Side-chain changes in a minibinder against a DUF5024 protein

The target was a DUF5024 domain-containing protein from Prevotellaceae.

Target sequence: MKRTLCTLCLCLLAWLAASAQNQIDELVSHYSIIGNGSFTTVVKRNPKTRAVQMVVKTLTLSGQHTRSMLRAFTQEKNSGTWMERKEGDTTILTLVTHQPGKERIYTLRYSADNAYTGSKTTIIITMK

Starting minibinder: DEEEEEFEFIFRGNDDDDDGYEIEVTHRNPKDPKEDILEVFEEIIETYGEFDEEFKEIVEDIIEAFKQ

In silico complex, binder last:
């Protein structure tokens, strides 16, 4: 039984590594599909080779979603390098995941003090 | 949300020392995509700009082009 559960976990991890990476990726994909906020994709290319050099995905949601995003970021905290900075009332969390040739930078920007109508939470995923 | 309005544009620039760059943007917001997209770019600079100065400058050029 426990070896079967370990095997299922390894298969799930392989599937996640091949598809979405982590819980932050899944949450951003979910909200981008249901249309609760704005979603922006920026692709930087070399114009001669057409090679993709960088992809930036940005999801902006109302501040009511901040707790869910904080939970997702916190659950992934140990998967990479965590940095936090504050700019006035705004907190910026950065998580850099360290995979060879697959660096991803996740940022969460939010303010702790805001009424829902006047606040937002922004998630930025950068893929190089 | 069948009739989502997507806003797409391509921004190109060059540098004397390399091949230049091409930026393709896809943005979904049903209310006011042009105004909202400037806010998105400013947030990218404020949250990510310290990690990639070259990209920050590209985004600043895009913002300036939108303000014309």
């Amino acid at each position: 039984m426990k070896r079967t559960l370990c095997t299922l976990c390894l298969c799930l991890l392989a599937w996640l590594a091949a598809s979405a990476q982590n819980q932050i990726d899944e949450l951003v994909s979910h909200y981008s599909i249901i249309g609760n906020g704005s979603f922006t994709t920026v692709v930087k290319r070399n114009p001669k080779t057409r090679a993709v050099q960088m992809v930036v995905k940005t999801l902006t949601l109302s501040g009511q979603h901040t707790r869910s995003m904080l939970r997702a970021f916190t659950q992934e905290k140990n998967s990479g390098t965590w940095m936090e900075r504050k700019e006035g009332d705004t907190t910026i969390l950065t998580l850099v995941t360290h995979q060879p040739g697959k660096e991803r930078i996740y940022t969460l920007r939010y303010s702790a003090d805001n009424a829902y109508t006047g606040s937002k939470t922004t998630i930025i995923i950068t893929m190089k | 949300d069948e009739e989502e309005e997507e806003f797409e544009f391509i921004f190109r620039g060059n540098d004397d020392d390399d091949d230049g760059y091409e930026i393709e943007v896809t943005h979904r917001n049903p209310k006011d995509p042009k105004e909202d997209i400037l806010e998105v770019f400013e947030e990218i600079i404020e949250t990510y700009g310290e990690f990639d100065e070259e990209f920050k400058e590209i985004v600043e050029d895009i913002i300036e082009a939108f303000k014309q």

All the structures and binding outcomes described here were predicted by computation, and none was measured.

Trial 1. The starting design served as the first template, meaning the best design so far. The change was E50P, in the binder's first helix, where the glutamate only grazed target R85. The variant was level with the template by the score and was not kept. Proline found no lasting partner, suggesting that the glancing contact had mattered little.

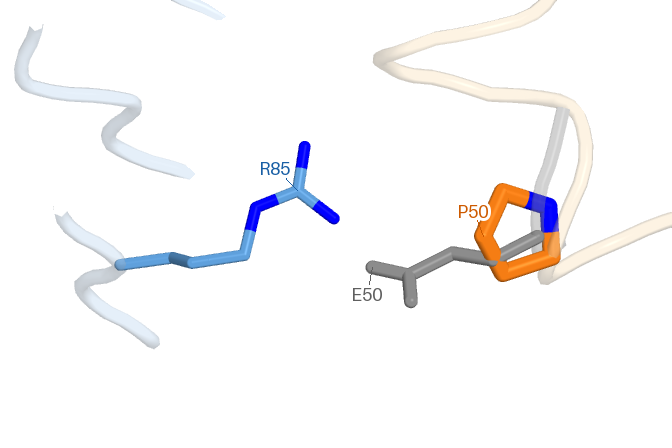
E50P beside target R85, with the old side chain in gray, the new one in orange and the target residue in blue. Dashes in these pictures mark polar contacts in a single prediction; only those that persist from model to model count as bonds in the text.

Trial 2. Next came D19F+I44F+F55H. Binder D19, in a loop, had hydrogen-bonded to target N46 and formed a salt bridge with K48. From the binder's helices, I44 had rested on target V56, and F55 on target M54 and V56. The combination was far inferior by the score and was dropped. It could not be placed reliably on the target, so contacts could not tell which change was responsible.

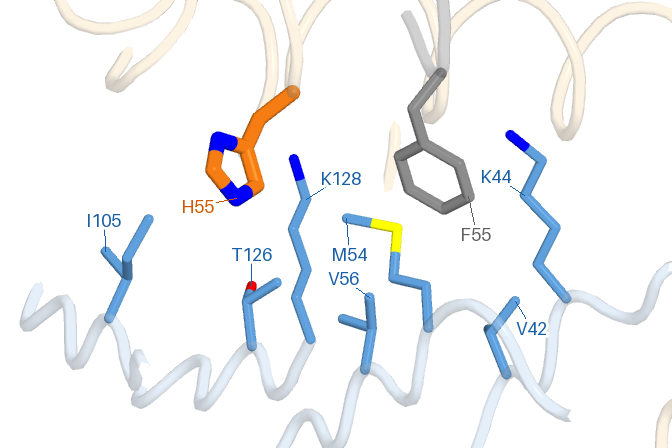
F55H, with the variant laid onto the earlier pose, near target V42, M54 and V56.

Trial 3. In Y48F+E50A+E54D, the tyrosine had lain against target M54, I105 and T126, while the glutamates had brushed target R85 and K44, respectively. The prediction hardly moved, and the template stayed. Binder F48 only skimmed target V56 and T126, and the other two residues made no persistent contact. The tyrosine hydroxyl appeared dispensable, at least in this combination.

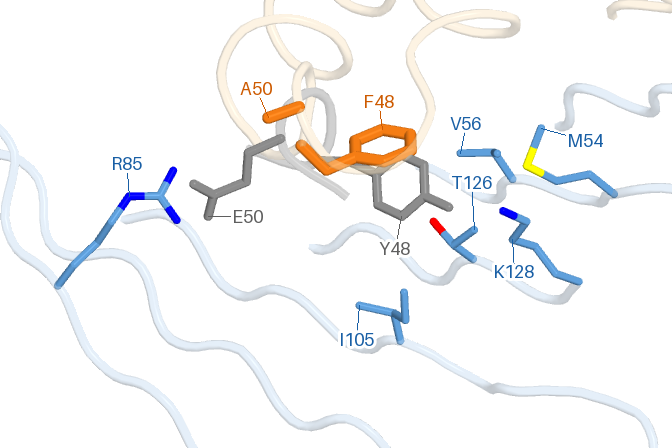
Y48F and E50A with target M54, V56, R85, I105 and T126.

Trial 4. V25N replaced a valine in the binder's second strand that sat against target V42. This change was predicted to impair binding severely and was discarded. No dependable bound arrangement emerged. The neighbouring binder residues E24 and T26 had paired their backbones with a target strand, so a polar amide probably spoiled a hydrophobic contact supporting that pairing. Asparagine also favors strands less than valine does.

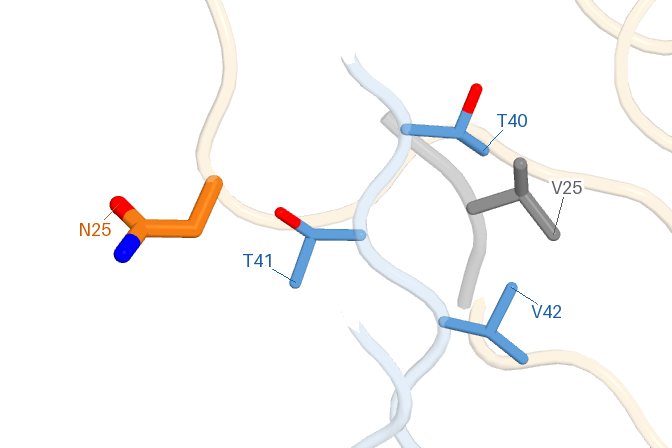
V25N, with the variant laid onto the earlier pose, opposite target T40, T41 and V42.

Trial 5. E46Y altered a first-helix glutamate that had a salt bridge to target R109 and a backbone hydrogen bond to target R85. The variant tied in silico and was not adopted. Tyrosine kept the backbone bond, hydrogen-bonded to target E87 and leaned on E87, I92 and R109. Those gains may have been offset by losses, including its own salt bridge and the one from binder E43 to target K120.

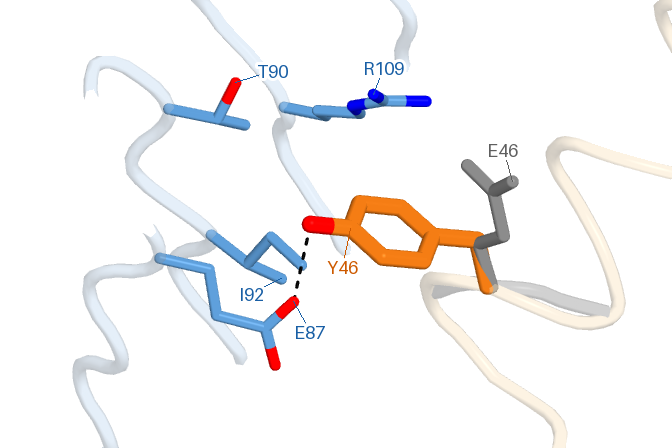
E46Y among target E87, T90, I92 and R109.

Trial 6. E43D shortened a first-helix glutamate that paired with target K120 and both touched and hydrogen-bonded to target T122. Predicted binding was essentially unchanged, as was the template. Aspartate gave up T122 but formed salt bridges with target R109 and K120, apparently an even trade.

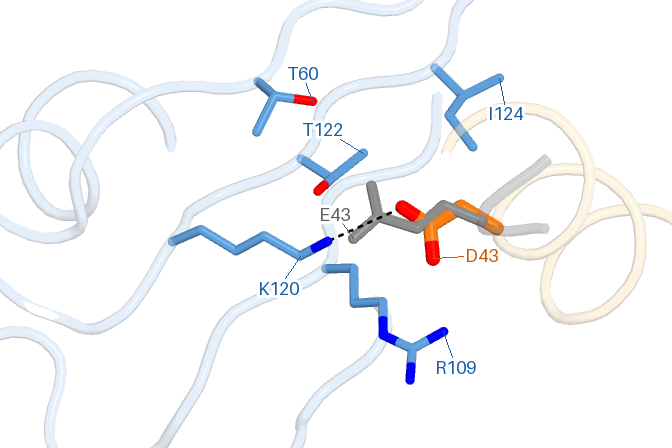
E43D near target R109, K120 and T122.

Trial 7. E46A removed the binder carboxylate that paired with target R109. The design came out about even in the prediction and was set aside. Alanine preserved the backbone bond to target R85, while binder E43 lost its link to target K120. Neither salt bridge seemed to contribute much, as is common for charges exposed to water.

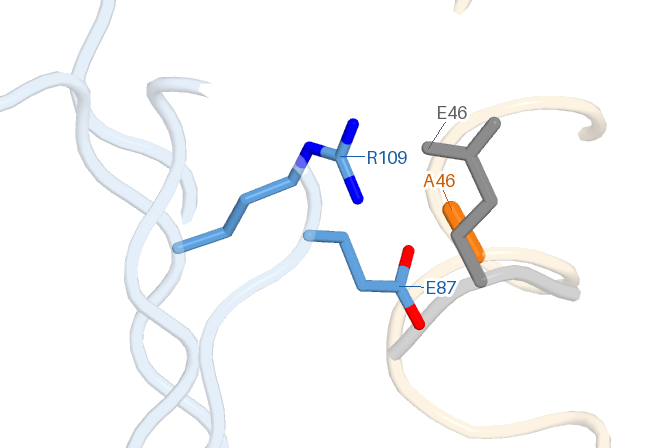
E46A beside target E87 and R109.

Trial 8. D1Y+E43Q+I44V changed the binder's free-standing first residue, the glutamate contacting target K120 and T122, and the isoleucine over target V56. The variant underperformed in silico and was dropped. Binder Y1 made no lasting contact, Q43 still lay on target T122 without its polar bonds, and V44 scarcely reached target V56. Looser hydrophobic contact at binder position 44 was a plausible cause, though it was not tested alone.

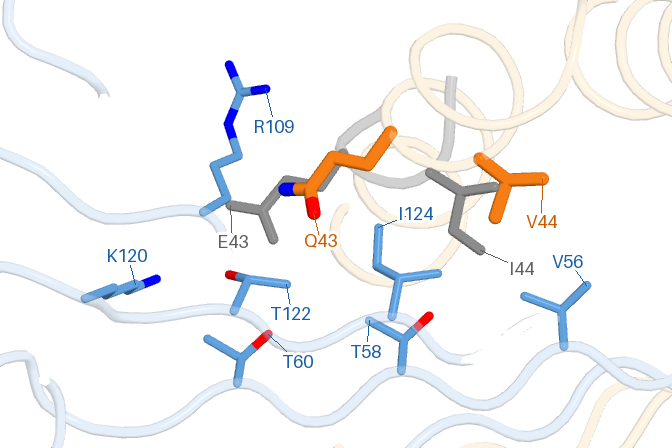
E43Q and I44V facing target V56, K120 and T122.

Trial 9. E39Q+V40L+F51V ran along the first helix. The glutamate had paired with target K120, the valine had met target T40 and T58, and the phenylalanine had covered target M83 and T94. This set came out behind in the prediction, leaving the template in place. Leucine retained the valine's partners, but binder Q39 and V51 only grazed target K120 and I105, respectively. Losing the ring, the charge or both may have been the cost.

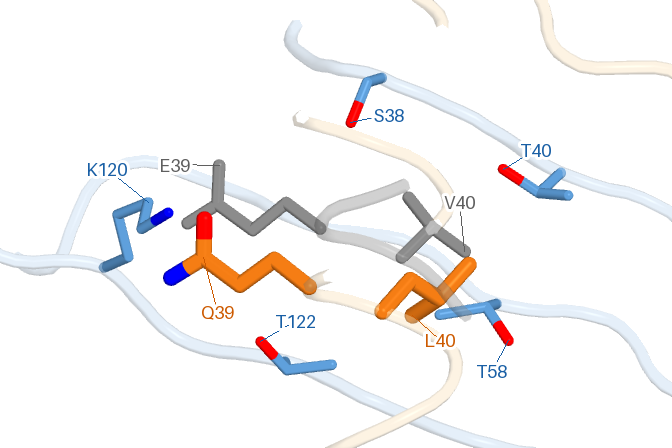
V40L and E39Q near target T40, T58 and K120.

Trial 10. In D36N+I44F+E46W, the old residues had supplied a hydrogen bond to target S38, contact with target V56, and links to target R85 and R109. The result was inferior by the score and was not kept. Binder N36 let go of target S38, although F44 spread across target V42, V56, T58 and I124, and W46 across target E87, I92 and R109. The bulky rings may have disturbed their neighbours, since binder E43 and Y48 each lost existing contacts.

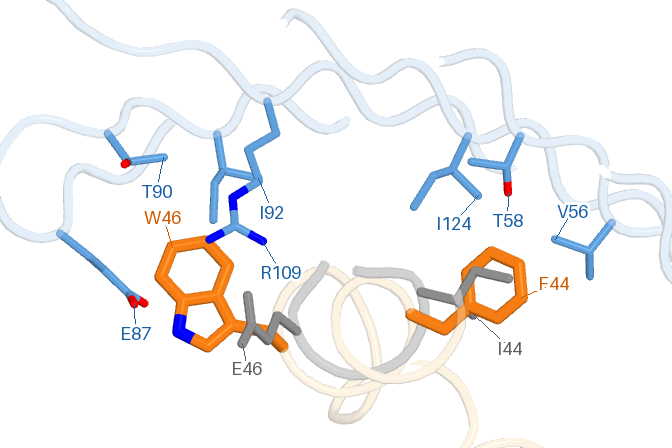
E46W and I44F with target V56, T58, E87, I92, R109 and I124.

Trial 11. T26V+P30R+D36S concerned the second strand and the loop after it. Binder T26 had paired its backbone with target T41, P30 had no regular partner, and D36 had hydrogen-bonded to target S38. The variant outperformed the template in silico and replaced it. Valine kept the pairing, and serine made no lasting contact. Binder R30 paired its backbone with target G37, lay against target N36 and hydrogen-bonded to the backbone of target I33, while binder E35 gained target T60 and K120. Proline lacks a backbone NH, so replacing it plausibly extended the strand pairing, but no change was isolated.

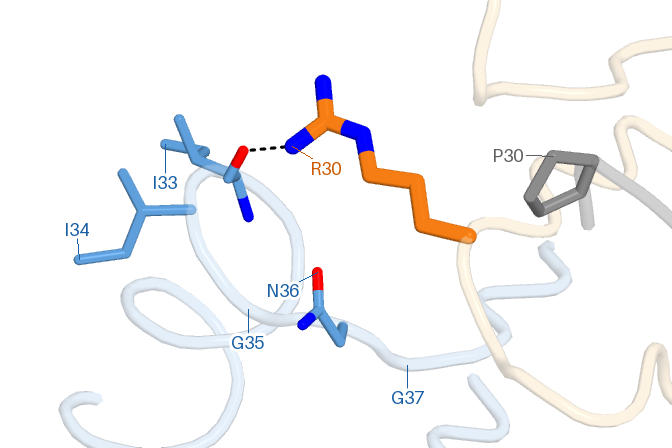
P30R, with the old binder laid onto the new pose, beside target I33 through G37.

Trial 12. On the new template, D19A+R30N+E43F replaced the aspartate at target N46 and K48, the arginine at target I33, N36 and G37, and the glutamate at target K120 and T122. Together they were predicted to impair binding and were discarded. Alanine just brushed target P47, and asparagine touched target G37 without the arginine's hydrogen bonds. Phenylalanine settled on target R109, K120 and T122. Weaker anchoring near both ends of the paired strand could explain the decline.

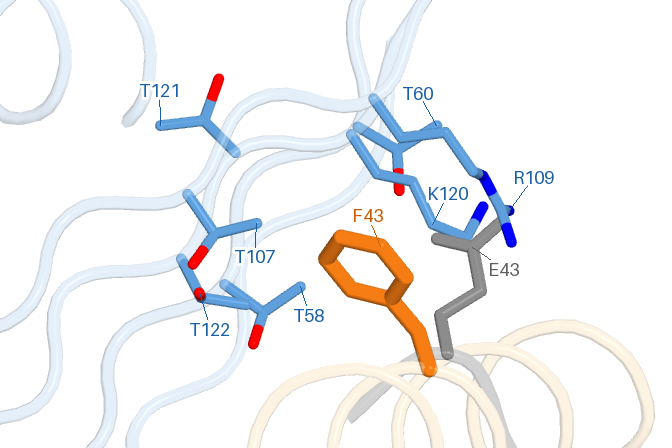
E43F near target R109, K120 and T122.

Trial 13. E43L was made alone, again removing the glutamate's salt bridge to target K120 and hydrogen bond to T122. It was superior by the score and became the template. Leucine lay against target R109, and binder P33 gained contact with target K120, although contacts with target N46 and T94 loosened. A medium-sized nonpolar side chain may have suited the arginine's aliphatic stem while leaving the lysine available to the binder's loop.

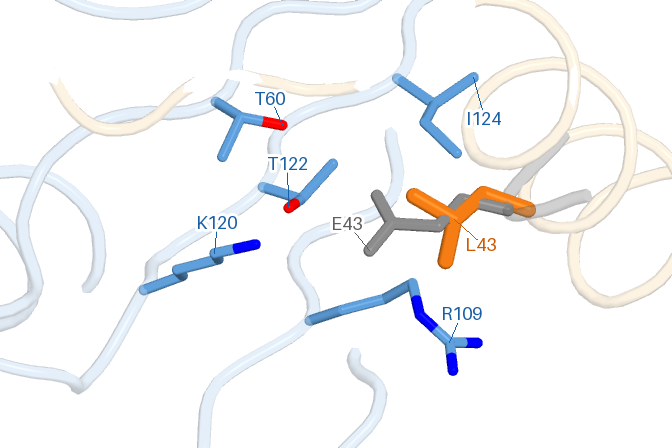
E43L among target T60, R109, K120, T122 and I124.

Trial 14. E4R+L43E+D52Q changed a first-strand glutamate with no regular partner, the leucine on target R109, and a loop aspartate paired with target K128. The design fell far behind in the prediction and was dropped. Binder R4 skimmed target S32 and I33, E43 recovered its former contacts, and Q52 lacked the salt bridge. Hydrogen bonds from binder N29, R30 and D32 also disappeared. Given trial 13, removing the leucine probably accounted for part of the loss.

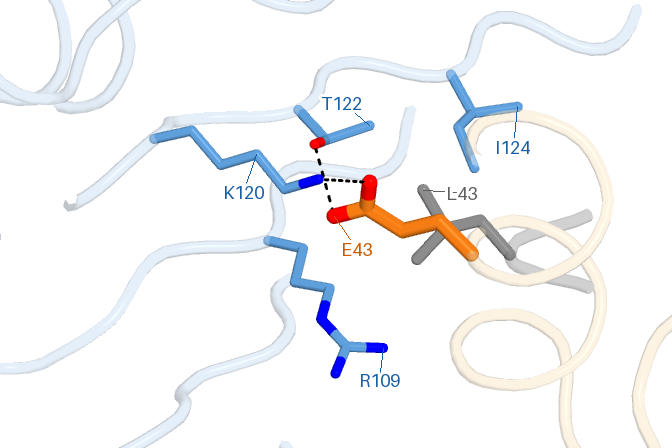
L43E beside target R109, K120, T122 and I124.

Trial 15. In V26T+P33T+I58V, the valine had paired its backbone with target T41, and the second-helix isoleucine had grazed target K44. The loop proline had nestled among target G37, T60, L61, S62 and K120, with a backbone bond to S38. The variant underperformed heavily in silico, so the template stood. Binder T26 kept the pairing and V58 lost touch. T33 retained target T60 and K120 but bonded to target N36 and S62, and binder D32 lost its backbone bond to target G37. Proline's rigidity may have held this loop in register, though the other changes could have contributed.

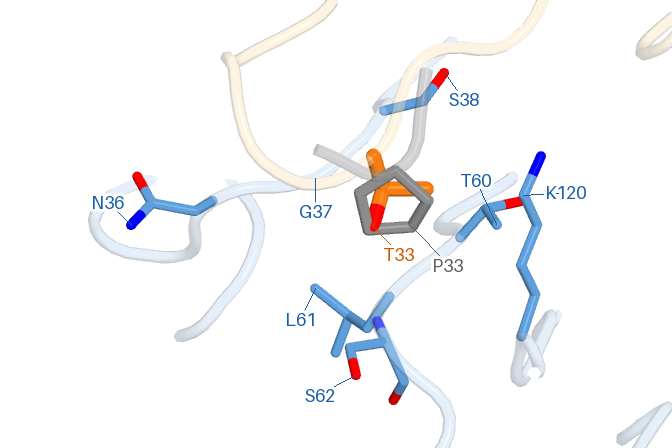
P33T among target N36, G37, S38, T60, S62 and K120.

Trial 16. P33D+F51D+D52N replaced the same proline, the phenylalanine now resting on target M83 and I105, and the aspartate paired with target K128. These changes were predicted to impair binding greatly and were not kept. Binder D33 touched target G37 and paired with K120, but its neighbours N29, K31 and D32 lost contacts. Binder D51 found no partner, and N52 only brushed target M54 and K128. A new salt bridge apparently could not make up for a loosened loop, a missing ring and a broken charge pair.

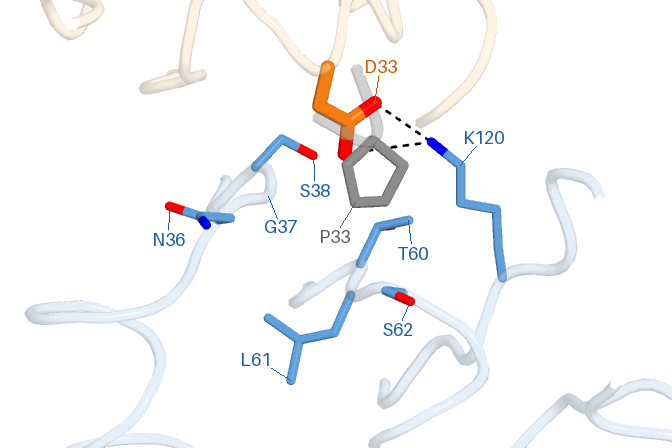
P33D near target G37, S38, T60 and K120.

Trial 17. E46Q neutralized the binder glutamate paired with target R109. The score showed no real difference, and the template was retained. Glutamine hydrogen-bonded to target R109 and made a backbone bond to target R85, again suggesting that this position did not need a charge.

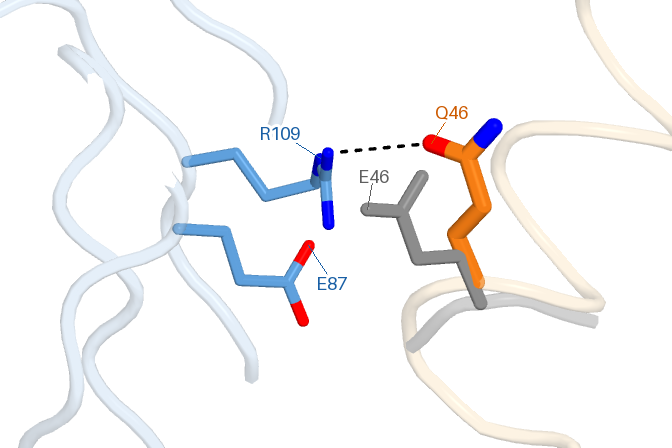
E46Q beside target E87 and R109.

The best design was the template from trial 13, carrying T26V+P30R+D36S+E43L. It came out far ahead of the start in the prediction, with a confidently modelled interface.

Final minibinder: DEEEEEFEFIFRGNDDDDDGYEIEVVHRNRKDPKESILEVFELIIETYGEFDEEFKEIVEDIIEAFKQ

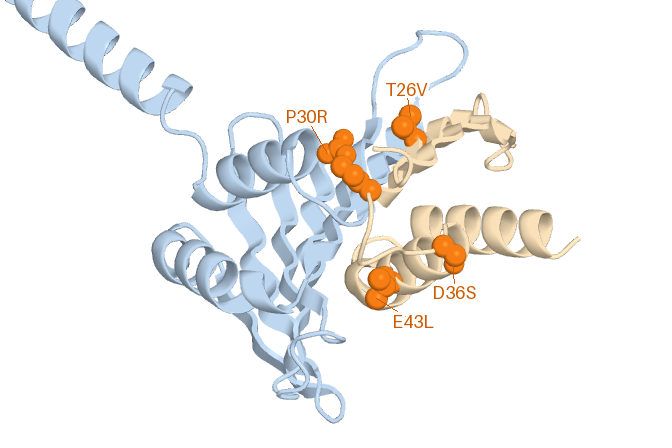
The final complex, with the target in pale blue, the binder in pale orange and the side chains of T26V+P30R+D36S+E43L as orange spheres.

The predictions favored a binder whose second strand paired along target G37 to R45. Binder V25 against target V42 was the clearest side-chain preference, since asparagine there was enough to upset the modelled complex. At the strand's end, the favored design had R30 reaching the target backbone and a rigid P33 tucked against target T60 to S62, although both were tested only alongside other changes.

Along the helices, the predictions favored nonpolar side chains on the target's sheet. Leucine at binder position 43 was the only single change predicted to improve binding. Combined changes also pointed toward keeping binder I44, the aromatic F51 and F55, and the acidic D19 and D52 opposite target K48 and K128. Binder positions 46 and 50 tolerated varied side chains. The results argued against polar residues at the hydrophobic contacts, against shrinking those side chains or replacing P33, and against assuming that a larger ring or a new salt bridge would improve predicted binding.